User: An aspartate on a target helix, held between binder arginines, marks this site on the Streptomyces type VII secretion system (Wss) protein ESAT-6.

The target sequence, possibly a single domain, is: MTHSDGDHFGNITGNLFSRVQNATGGDVYVGAPTQDPTALELQRLIAELQQLLTQYATVLPDADGLRDDTEQLGAQLQRDRPNPSVVRGLLDSLTAGAGSVTAVLTAVRSLASFVSGLL

The starting minibinder is: HKKEKEKLEKFKRYRKLRNKLINAFLDILAKLSEDGDGEDIEEKIPPDDFNDFFDEVFKKLDEYVEEEKDDEDIIKELVDEFKDFLEKIKNS

Predicted starting complex, target first:
Amino acid sequence: MTHSDGDHFGNITGNLFSRVQNATGGDVYVGAPTQDPTALELQRLIAELQQLLTQYATVLPDADGLRDDTEQLGAQLQRDRPNPSVVRGLLDSLTAGAGSVTAVLTAVRSLASFVSGLL
Amino acid sequence: HKKEKEKLEKFKRYRKLRNKLINAFLDILAKLSEDGDGEDIEEKIPPDDFNDFFDEVFKKLDEYVEEEKDDEDIIKELVDEFKDFLEKIKNS
């Protein structure tokens, strides 16, 4: 039976259950995709920021530009070797563009904090 | 205030050009990797040199936007600089 991408495995669960799955019922490991928890959290943070940029578009000075920055940042972070100078520049641009719109600024800072842990 | 609006318009122009440049640079890398003998040119770039190149590009872009240099001239010049940078990497 093939597991879908919707199945979630934690870091500990992924490691432990890969080994245990060989022992249960005689089934071989199904190559069902296990979503990387880091990639899932990045995807969530990007999606949340994009939603907020749409929600607050009329009060943001350049919501379209911020959406472009967010897309570029997401693409950069999905690369095998993200460029730190590009990532920093995009995060700084997002922070400046969020201005005083607290919900957007909070989302940008959450994303920046997460990204800082990856680099 | 007129001064704040001018600052915003320059920032919007900077952002647009920066994102166009990043896309152009990545397209060049992808095409060179396709044309190589299975060799990824990006792997040959020392990380510090790559970061320094982008830092210099972003500094020049800020200066060109302040100088109100034409968008096409900015893109051409900085893309040419990237191609020159990559040529030096390929020959090292």
């Amino acid at each position: 039976m093939t597991h879908s991408d919707g199945d979630h495995f934690g870091n500990i669960t992924g490691n432990l259950f890969s080994r245990v799955q060989n022992a249960t019922g005689g089934d071989v490991y199904v190559g069902a995709p296990t979503q990387d928890p880091t990639a899932l959290e990045l995807q969530r943070l990007i999606a949340e920021l994009q939603q907020l940029l749409t929600q607050y578009a009329t009060v943001l000075p350049d919501a379209d530009g911020l959406r472009d920055d967010t897309e570029q940042l997401g693409a950069q972070l999905q690369r095998d070797r993200p460029n730190p100078s590009v990532v920093r520049g995009l995060l700084d641009s997002l922070t400046a563009g969020a201005g005083s719109v607290t919900a957007v600024l909070t989302a940008v800072r959450s994303l920046a904090s997460f990204v800082s842990g990856l680099l | 205030h007129k001064k704040e609006k001018e600052k915003l318009e320059k920032f919007k122009r900077y952002r647009k050009l920066r994102n166009k440049l990043i896309n152009a640079f990545l397209d060049i890398l992808a095409k060179l990797s396709e044309d190589g003998d299975g060799e990824d040119i990006e792997e040959k770039i020392p990380p510090d040199d790559f970061n320094d190149f982008f830092d210099e590009v972003f500094k020049k872009l800020d200066e060109y936007v302040e100088e109100e240099k034409d968008d096409e001239d900015i893109i051409k010049e900085l893309v040419d600089e990237f191609k020159d940078f990559l040529e030096k990497i390929k020959n090292s």

How do they meet?

Reply: That aspartate is target D69, salt-bridged to R15 and R18 on the binder's first helix. The following binder loop reaches target R79 and R81, and the second helix covers target N83 to V86. All structures and binding outcomes here are computed estimates, and none has been measured. Each design mutates the parent sequence, meaning the best binder so far, and is compared with it.

User: What does K10R+K12I do?

Reply: In the first helix, K10 has no lasting target contact and K12 rests against target D62. The design ranks worse. I12 still meets D62 and R10 stays unengaged, while binder I22 loses target Q72. These contacts give no clear cause.

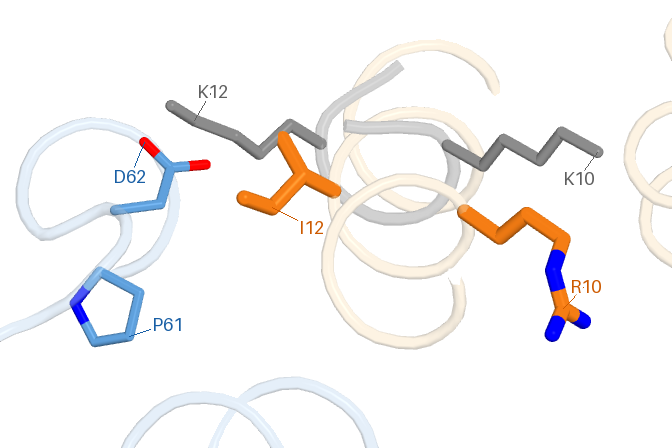
K10R+K12I near target P61 and D62, with old side chains gray, new ones orange and target residues blue. Throughout, dashed lines are the polar contacts of just the one model drawn; the discussion ignores those that don't recur across predictions.

User: And R18Q+E43K?

Reply: Besides bridging target D69, R18 lies against target L90 and hydrogen-bonds to S93; loop residue E43 grazes target R81. This scores far below the parent sequence, with no reliable placement. Glutamine lacks arginine's charge and reach, a plausible cause, though K43 may contribute.

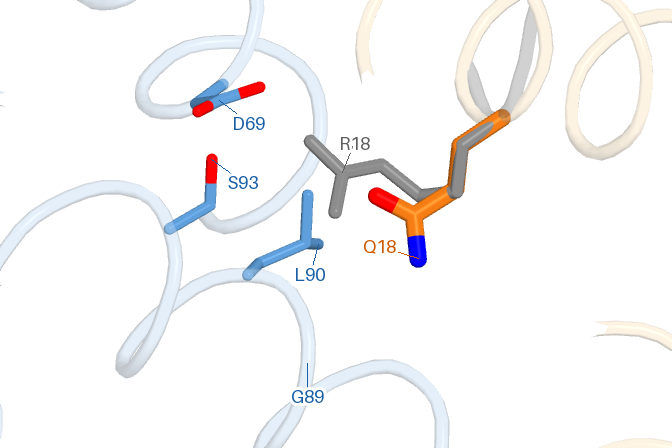
R18Q overlaid on the parent's pose, with target D69, G89, L90 and S93.

User: How about D55A+E67Q?

Reply: In the second helix, D55 hydrogen-bonds to target S85, while E67 has no regular target partner. The pair is predicted to weaken binding. A55 only brushes S85, and binder N51 trades its bond with target N83 for more bonding to S85. Either mutation could be responsible.

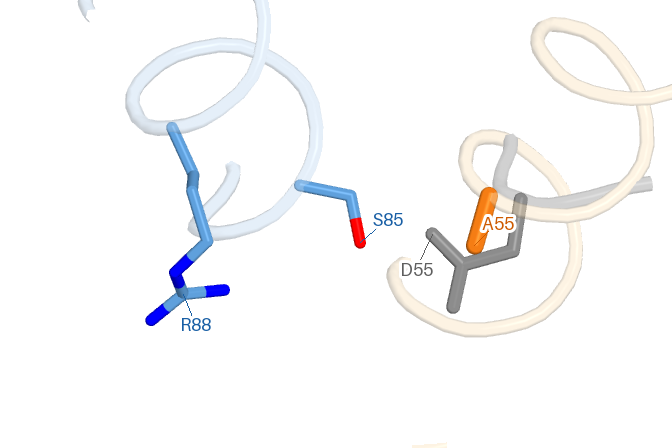
D55A beside target S85 and R88.

User: What happens with L26Q+L29F?

Reply: Both leucines are on the first helix, L26 leaning on target R79 and L29 skimming it. The design ranks far worse. Q26 only grazes target Q72, Q76 and R79, and F29 stays marginal, although binder F11 gains target A96. Lost packing against the arginine may be the cost.

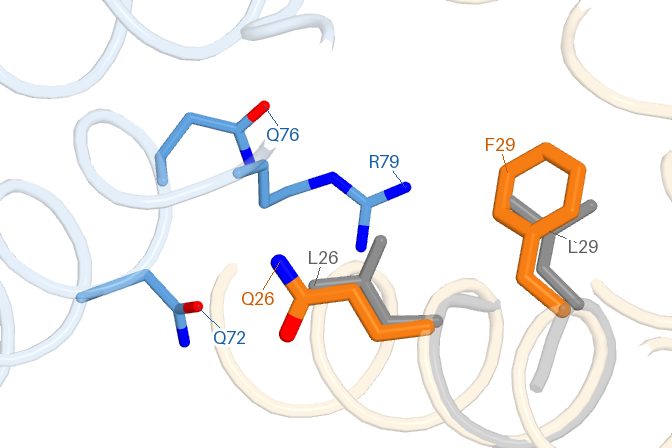
L26Q+L29F with target Q72, Q76 and R79.

User: What about N19F+E42D?

Reply: N19, in the first helix, hydrogen-bonds to target D69. E42, in the loop, salt-bridges target R79 and bonds through its backbone to target R81. The mutations are predicted to be severely damaging, leaving the pose uncertain. Phenylalanine cannot replace that hydrogen bond, and aspartate may fall short of R79.

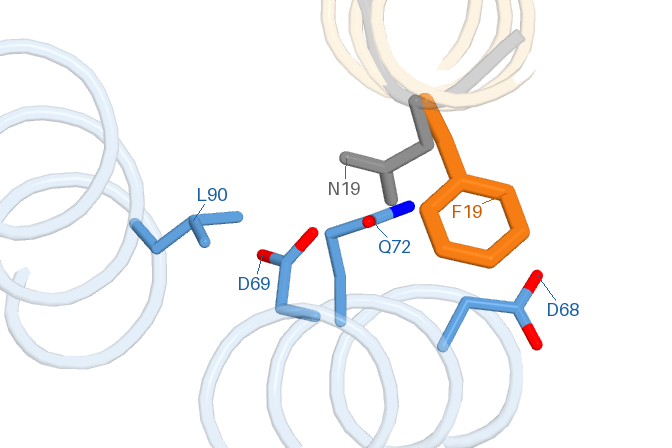
N19F overlaid on the parent's pose, with target D68, D69, Q72 and L90.

User: How does E4A+K12I+N23D fare?

Reply: Along the first helix, E4 lacks a steady contact, K12 touches target D62 and N23 hydrogen-bonds to target Q72. It scores far below the parent sequence. No dependable pose emerges, so contacts cannot explain the drop.

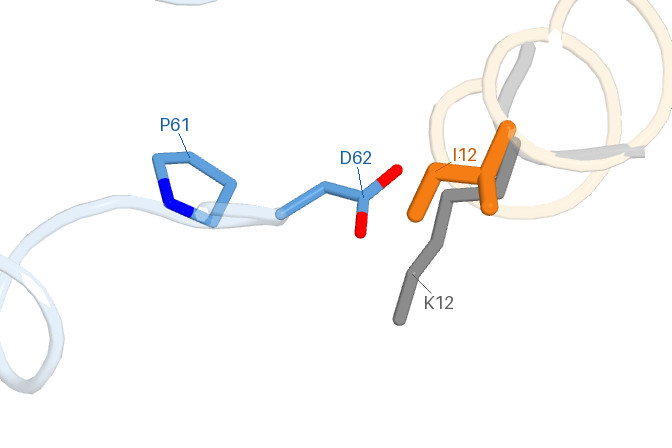
K12I overlaid on the parent's pose, with target P61 and D62.

User: And E42L+E43Y+F54W?

Reply: E42 holds target R79 and R81, E43 brushes R81, and second-helix F54 sits on target N83 and V86. The combination is predicted to destabilize the complex greatly. L42 keeps the backbone bond but loses the salt bridge. Y43 bonds to target D80 and lies against R81, while W54 keeps phenylalanine's partners. The missing charge or the larger ring may outweigh the gains.

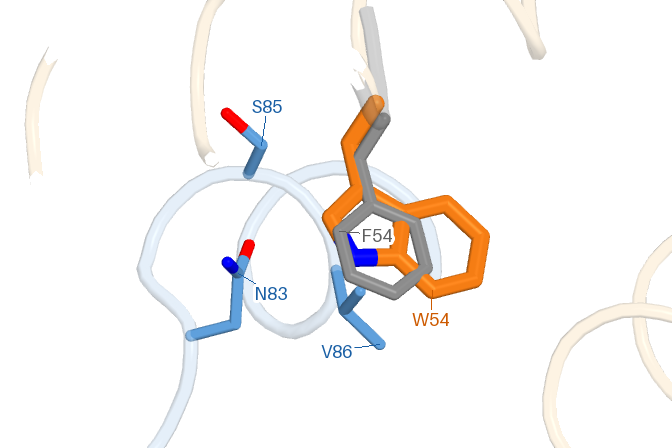
F54W with target N83, S85 and V86.

User: What comes of R18Y+N19Q+E42L?

Reply: R18 engages target D69, L90 and S93, N19 bonds to D69, and E42 holds target R79 and R81. The design ranks far worse and cannot be placed confidently. Removing salt bridges in separate parts of the site is a likely reason.

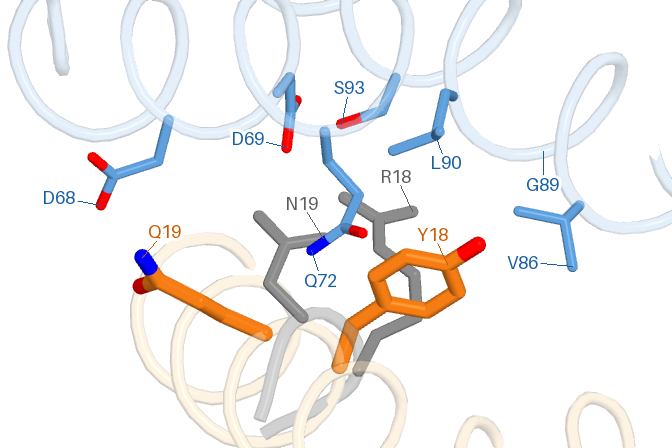
R18Y+N19Q overlaid on the parent's pose, with target residues including D69, Q72, L90 and S93.

User: What about R15N+F54H+D55S?

Reply: R15 bridges target D62 and D69, lies along G65 and L66, and bonds to S93. F54 covers target N83 and V86, and D55 bonds to target S85. Binding is predicted to weaken sharply, with no trustworthy pose. Short, neutral asparagine probably cannot span arginine's partners, and histidine offers a less hydrophobic ring.

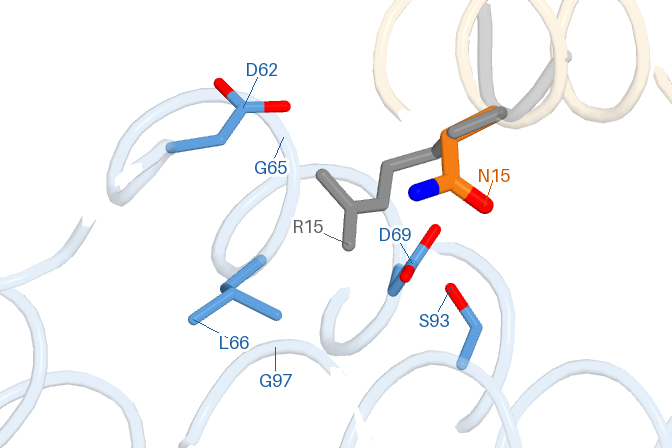
R15N overlaid on the parent's pose, with target D62, G65, L66, D69, S93 and G97.

User: And E42H+E43A+D55T?

Reply: E42 pairs with target R79, both glutamates touch target R81, and D55 bonds to target S85. This scores far below the parent sequence, and its placement is unresolved. Stripping acids from the loop plausibly suits the target's arginines poorly, though T55 could also matter.

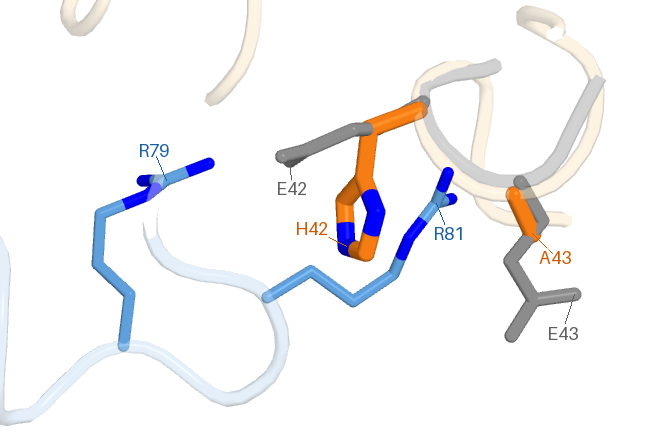
E42H+E43A overlaid on the parent's pose, with target R79 and R81.

User: What does K12E+F50I+F58M do?

Reply: K12 meets target D62; in the second helix, F50 skims target N83 and F58 rests on target V86. The set is predicted to be highly damaging and yields no reliable pose. E12 may repel D62, and losing the rings may loosen the binder's packing.

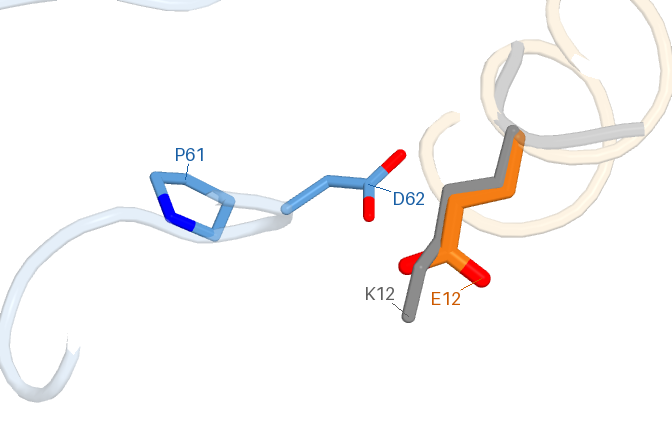
K12E overlaid on the parent's pose, with target P61 and D62.

User: How about F11M+E42S?

Reply: First-helix F11 lies on target S93, and E42 holds target R79 and R81. The design ranks far worse. M11 has no lasting contact and S42 merely grazes R81. Binder R15 gains a bond to the backbone of target S93 but loses packing against D69. Lost aromatic contact and lost charge pairing could both contribute.

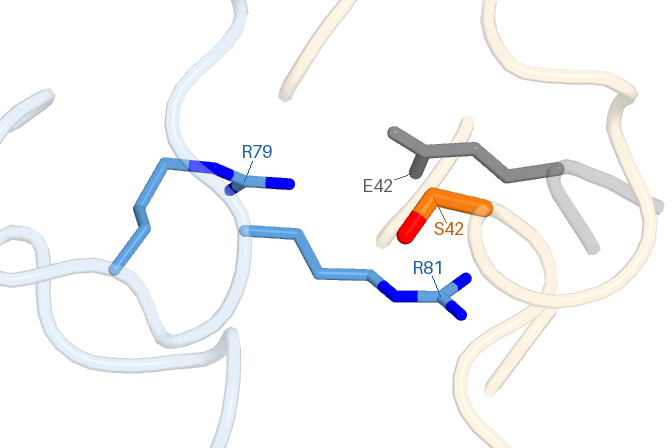
E42S with target R79 and R81.

User: And L8F+K12N+F54S?

Reply: First-helix L8 and K12 touch target loop residues P61 and D62 respectively, while F54 covers target N83 and V86. These mutations are predicted to destabilize the complex severely, and the pose is uncertain. Serine probably leaves the valine less covered, but its effect is not isolated.

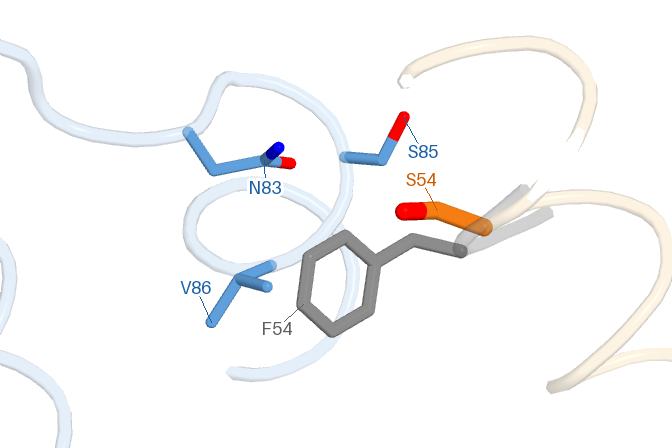
F54S overlaid on the parent's pose, with target N83, S85 and V86.

User: What happens with L26Y+F50A+N51D?

Reply: L26 leans on target R79 and F50 skims target N83. N51 bonds to N83, touches target P84 and bonds through its backbone to target S85. The design ranks better and becomes the parent sequence.

Y26 keeps R79 and adds a hydrogen bond to target Q76, and the backbone of A50 bonds to N83. D51 retains the P84 and S85 contacts and adds bonds to that serine's side chain and backbone. Binder E42 loses its bond to target R81, as does binder D55 to S85. Tyrosine seems to combine packing with polar reach, and aspartate suits the exposed backbone NH groups where a helix starts, but no mutation can take sole credit.

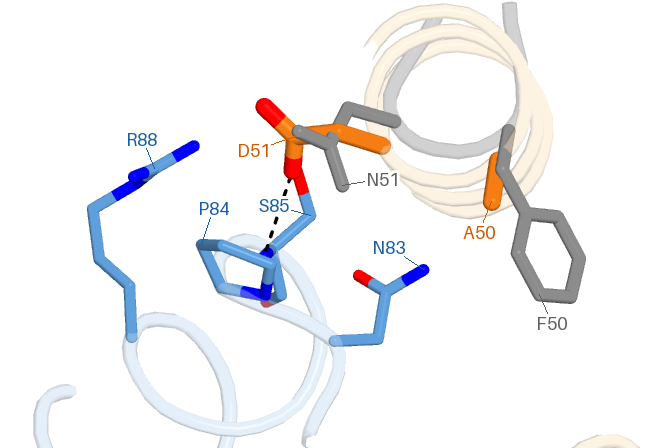
F50A+N51D with target N83, P84, S85 and R88.

User: What about R15S+N23G+D51E?

Reply: R15 spans target D62, D69 and S93, N23 bonds to target Q72, and D51 holds target P84 and S85. This scores far below the new parent sequence. The binder shifts, none of the new residues makes a steady contact, and binder I22 and F54 lose target Q72 and N83 respectively. Several anchors probably go at once.

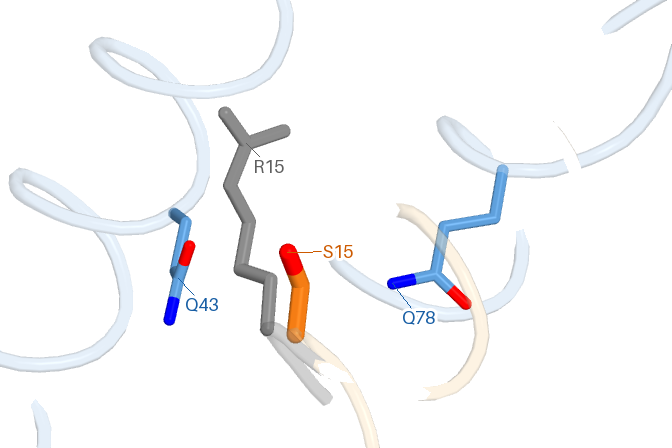
R15S with the parent binder overlaid on the new pose, showing target Q43 and Q78.

User: And R18H+A50V?

Reply: R18 engages target D69, L90 and S93, and the A50 backbone bonds to target N83. The pair is predicted to weaken binding greatly, with no dependable placement. Histidine, shorter and mostly neutral, likely cannot replace the salt bridge, though valine may also interfere.

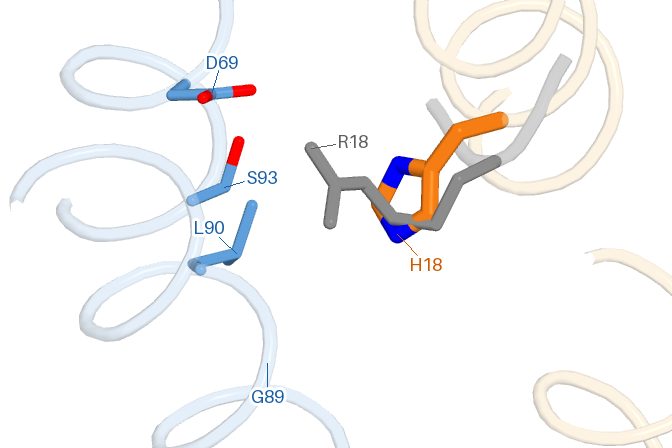
R18H overlaid on the parent's pose, with target D69, G89, L90 and S93.

User: How does D55A+L86F fare?

Reply: D55 now only brushes target S85, and L86, in the binder's third helix, has no regular target contact. The design scores above the parent sequence and replaces it. A55 still brushes S85 and F86 stays unengaged, so contacts do not explain the gain. D55A earlier appears in a design that ranks worse, but with a different companion mutation and a hydrogen bond still to lose.

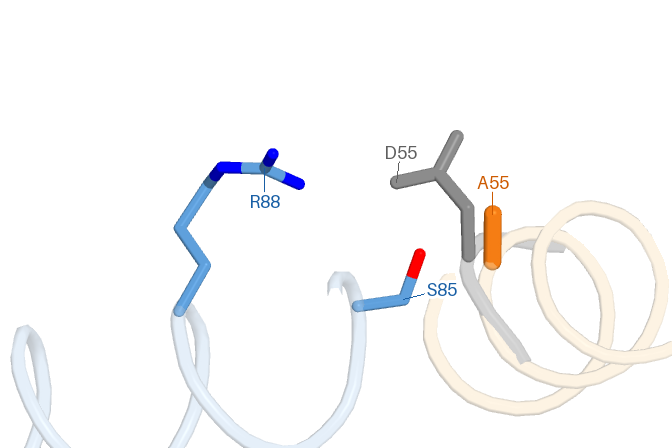
D55A near target S85 and R88.

User: What does K12I+N23D do?

Reply: K12 rests on target D62 and N23 bonds to target Q72. The design ranks about level, so the parent sequence stays. I12 and D23 preserve those contacts, which may explain the tolerance. The earlier steep drop with this pair could reflect E4A or the older background.

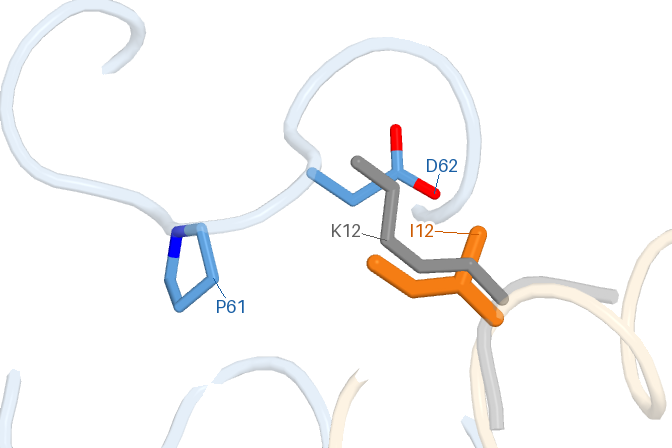
K12I beside target P61 and D62.

User: And K12I+I41L+I89V?

Reply: K12 touches target D62, while I41 in the loop and I89 in the third helix have no lasting target contact. The mutations are predicted to be tolerated, with no clear gain, and are not kept. I12 still meets D62, L41 and V89 remain unengaged, and binder N19 adds a bond to target D68. The interface seems little disturbed.

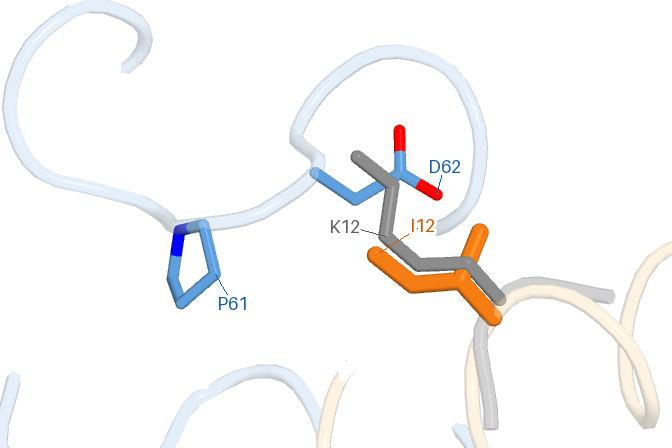
K12I with target P61 and D62.

User: Which design is best overall, and what does this target want?

Reply: The best carries L26Y+F50A+N51D+D55A+L86F. It ranks better than the start and has a confidently predicted interface.

Its sequence is: HKKEKEKLEKFKRYRKLRNKLINAFYDILAKLSEDGDGEDIEEKIPPDDADDFFAEVFKKLDEYVEEEKDDEDIIKELVDEFKDFFEKIKNS

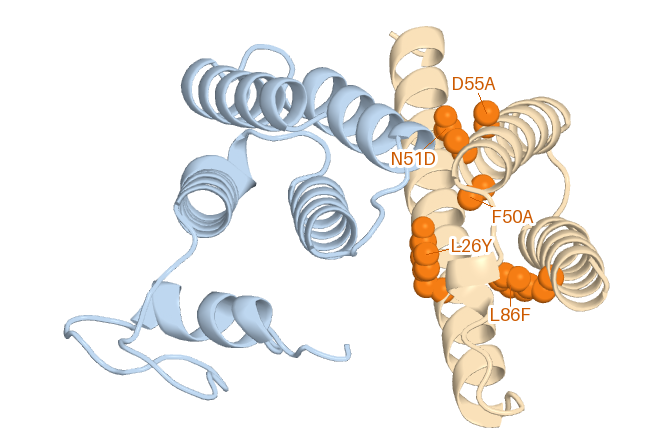
The final complex, with the target pale blue, the binder pale orange and side chains that differ from the start as orange spheres.

Because mutations always come in groups, the lessons for single positions are inferences. The predictions favor long, positive arginines at binder positions 15 and 18, facing the target's acidic patch at D62 and D69 and reaching S93, with binder N19 also bonding to D69. They favor the opposite charge in the binder loop, where E42 pairs with target R79.

Around those anchors, they favor hydrophobic cover: binder F11 over target S93, A96 and G97, and binder I22, F54 and F58 around target V86. Tyrosine at binder 26, reaching target Q76 and R79, is favored together with alanine at 50 and aspartate at 51, which meet target N83 and S85. Binder positions 12, 23 and 55 look more permissive, accepting isoleucine, aspartate and alanine in the improved background.

The changes to avoid are replacing binder R15, R18, E42 or F54, since every design that does so ranks far worse, even when the new residue keeps the charge or an aromatic ring.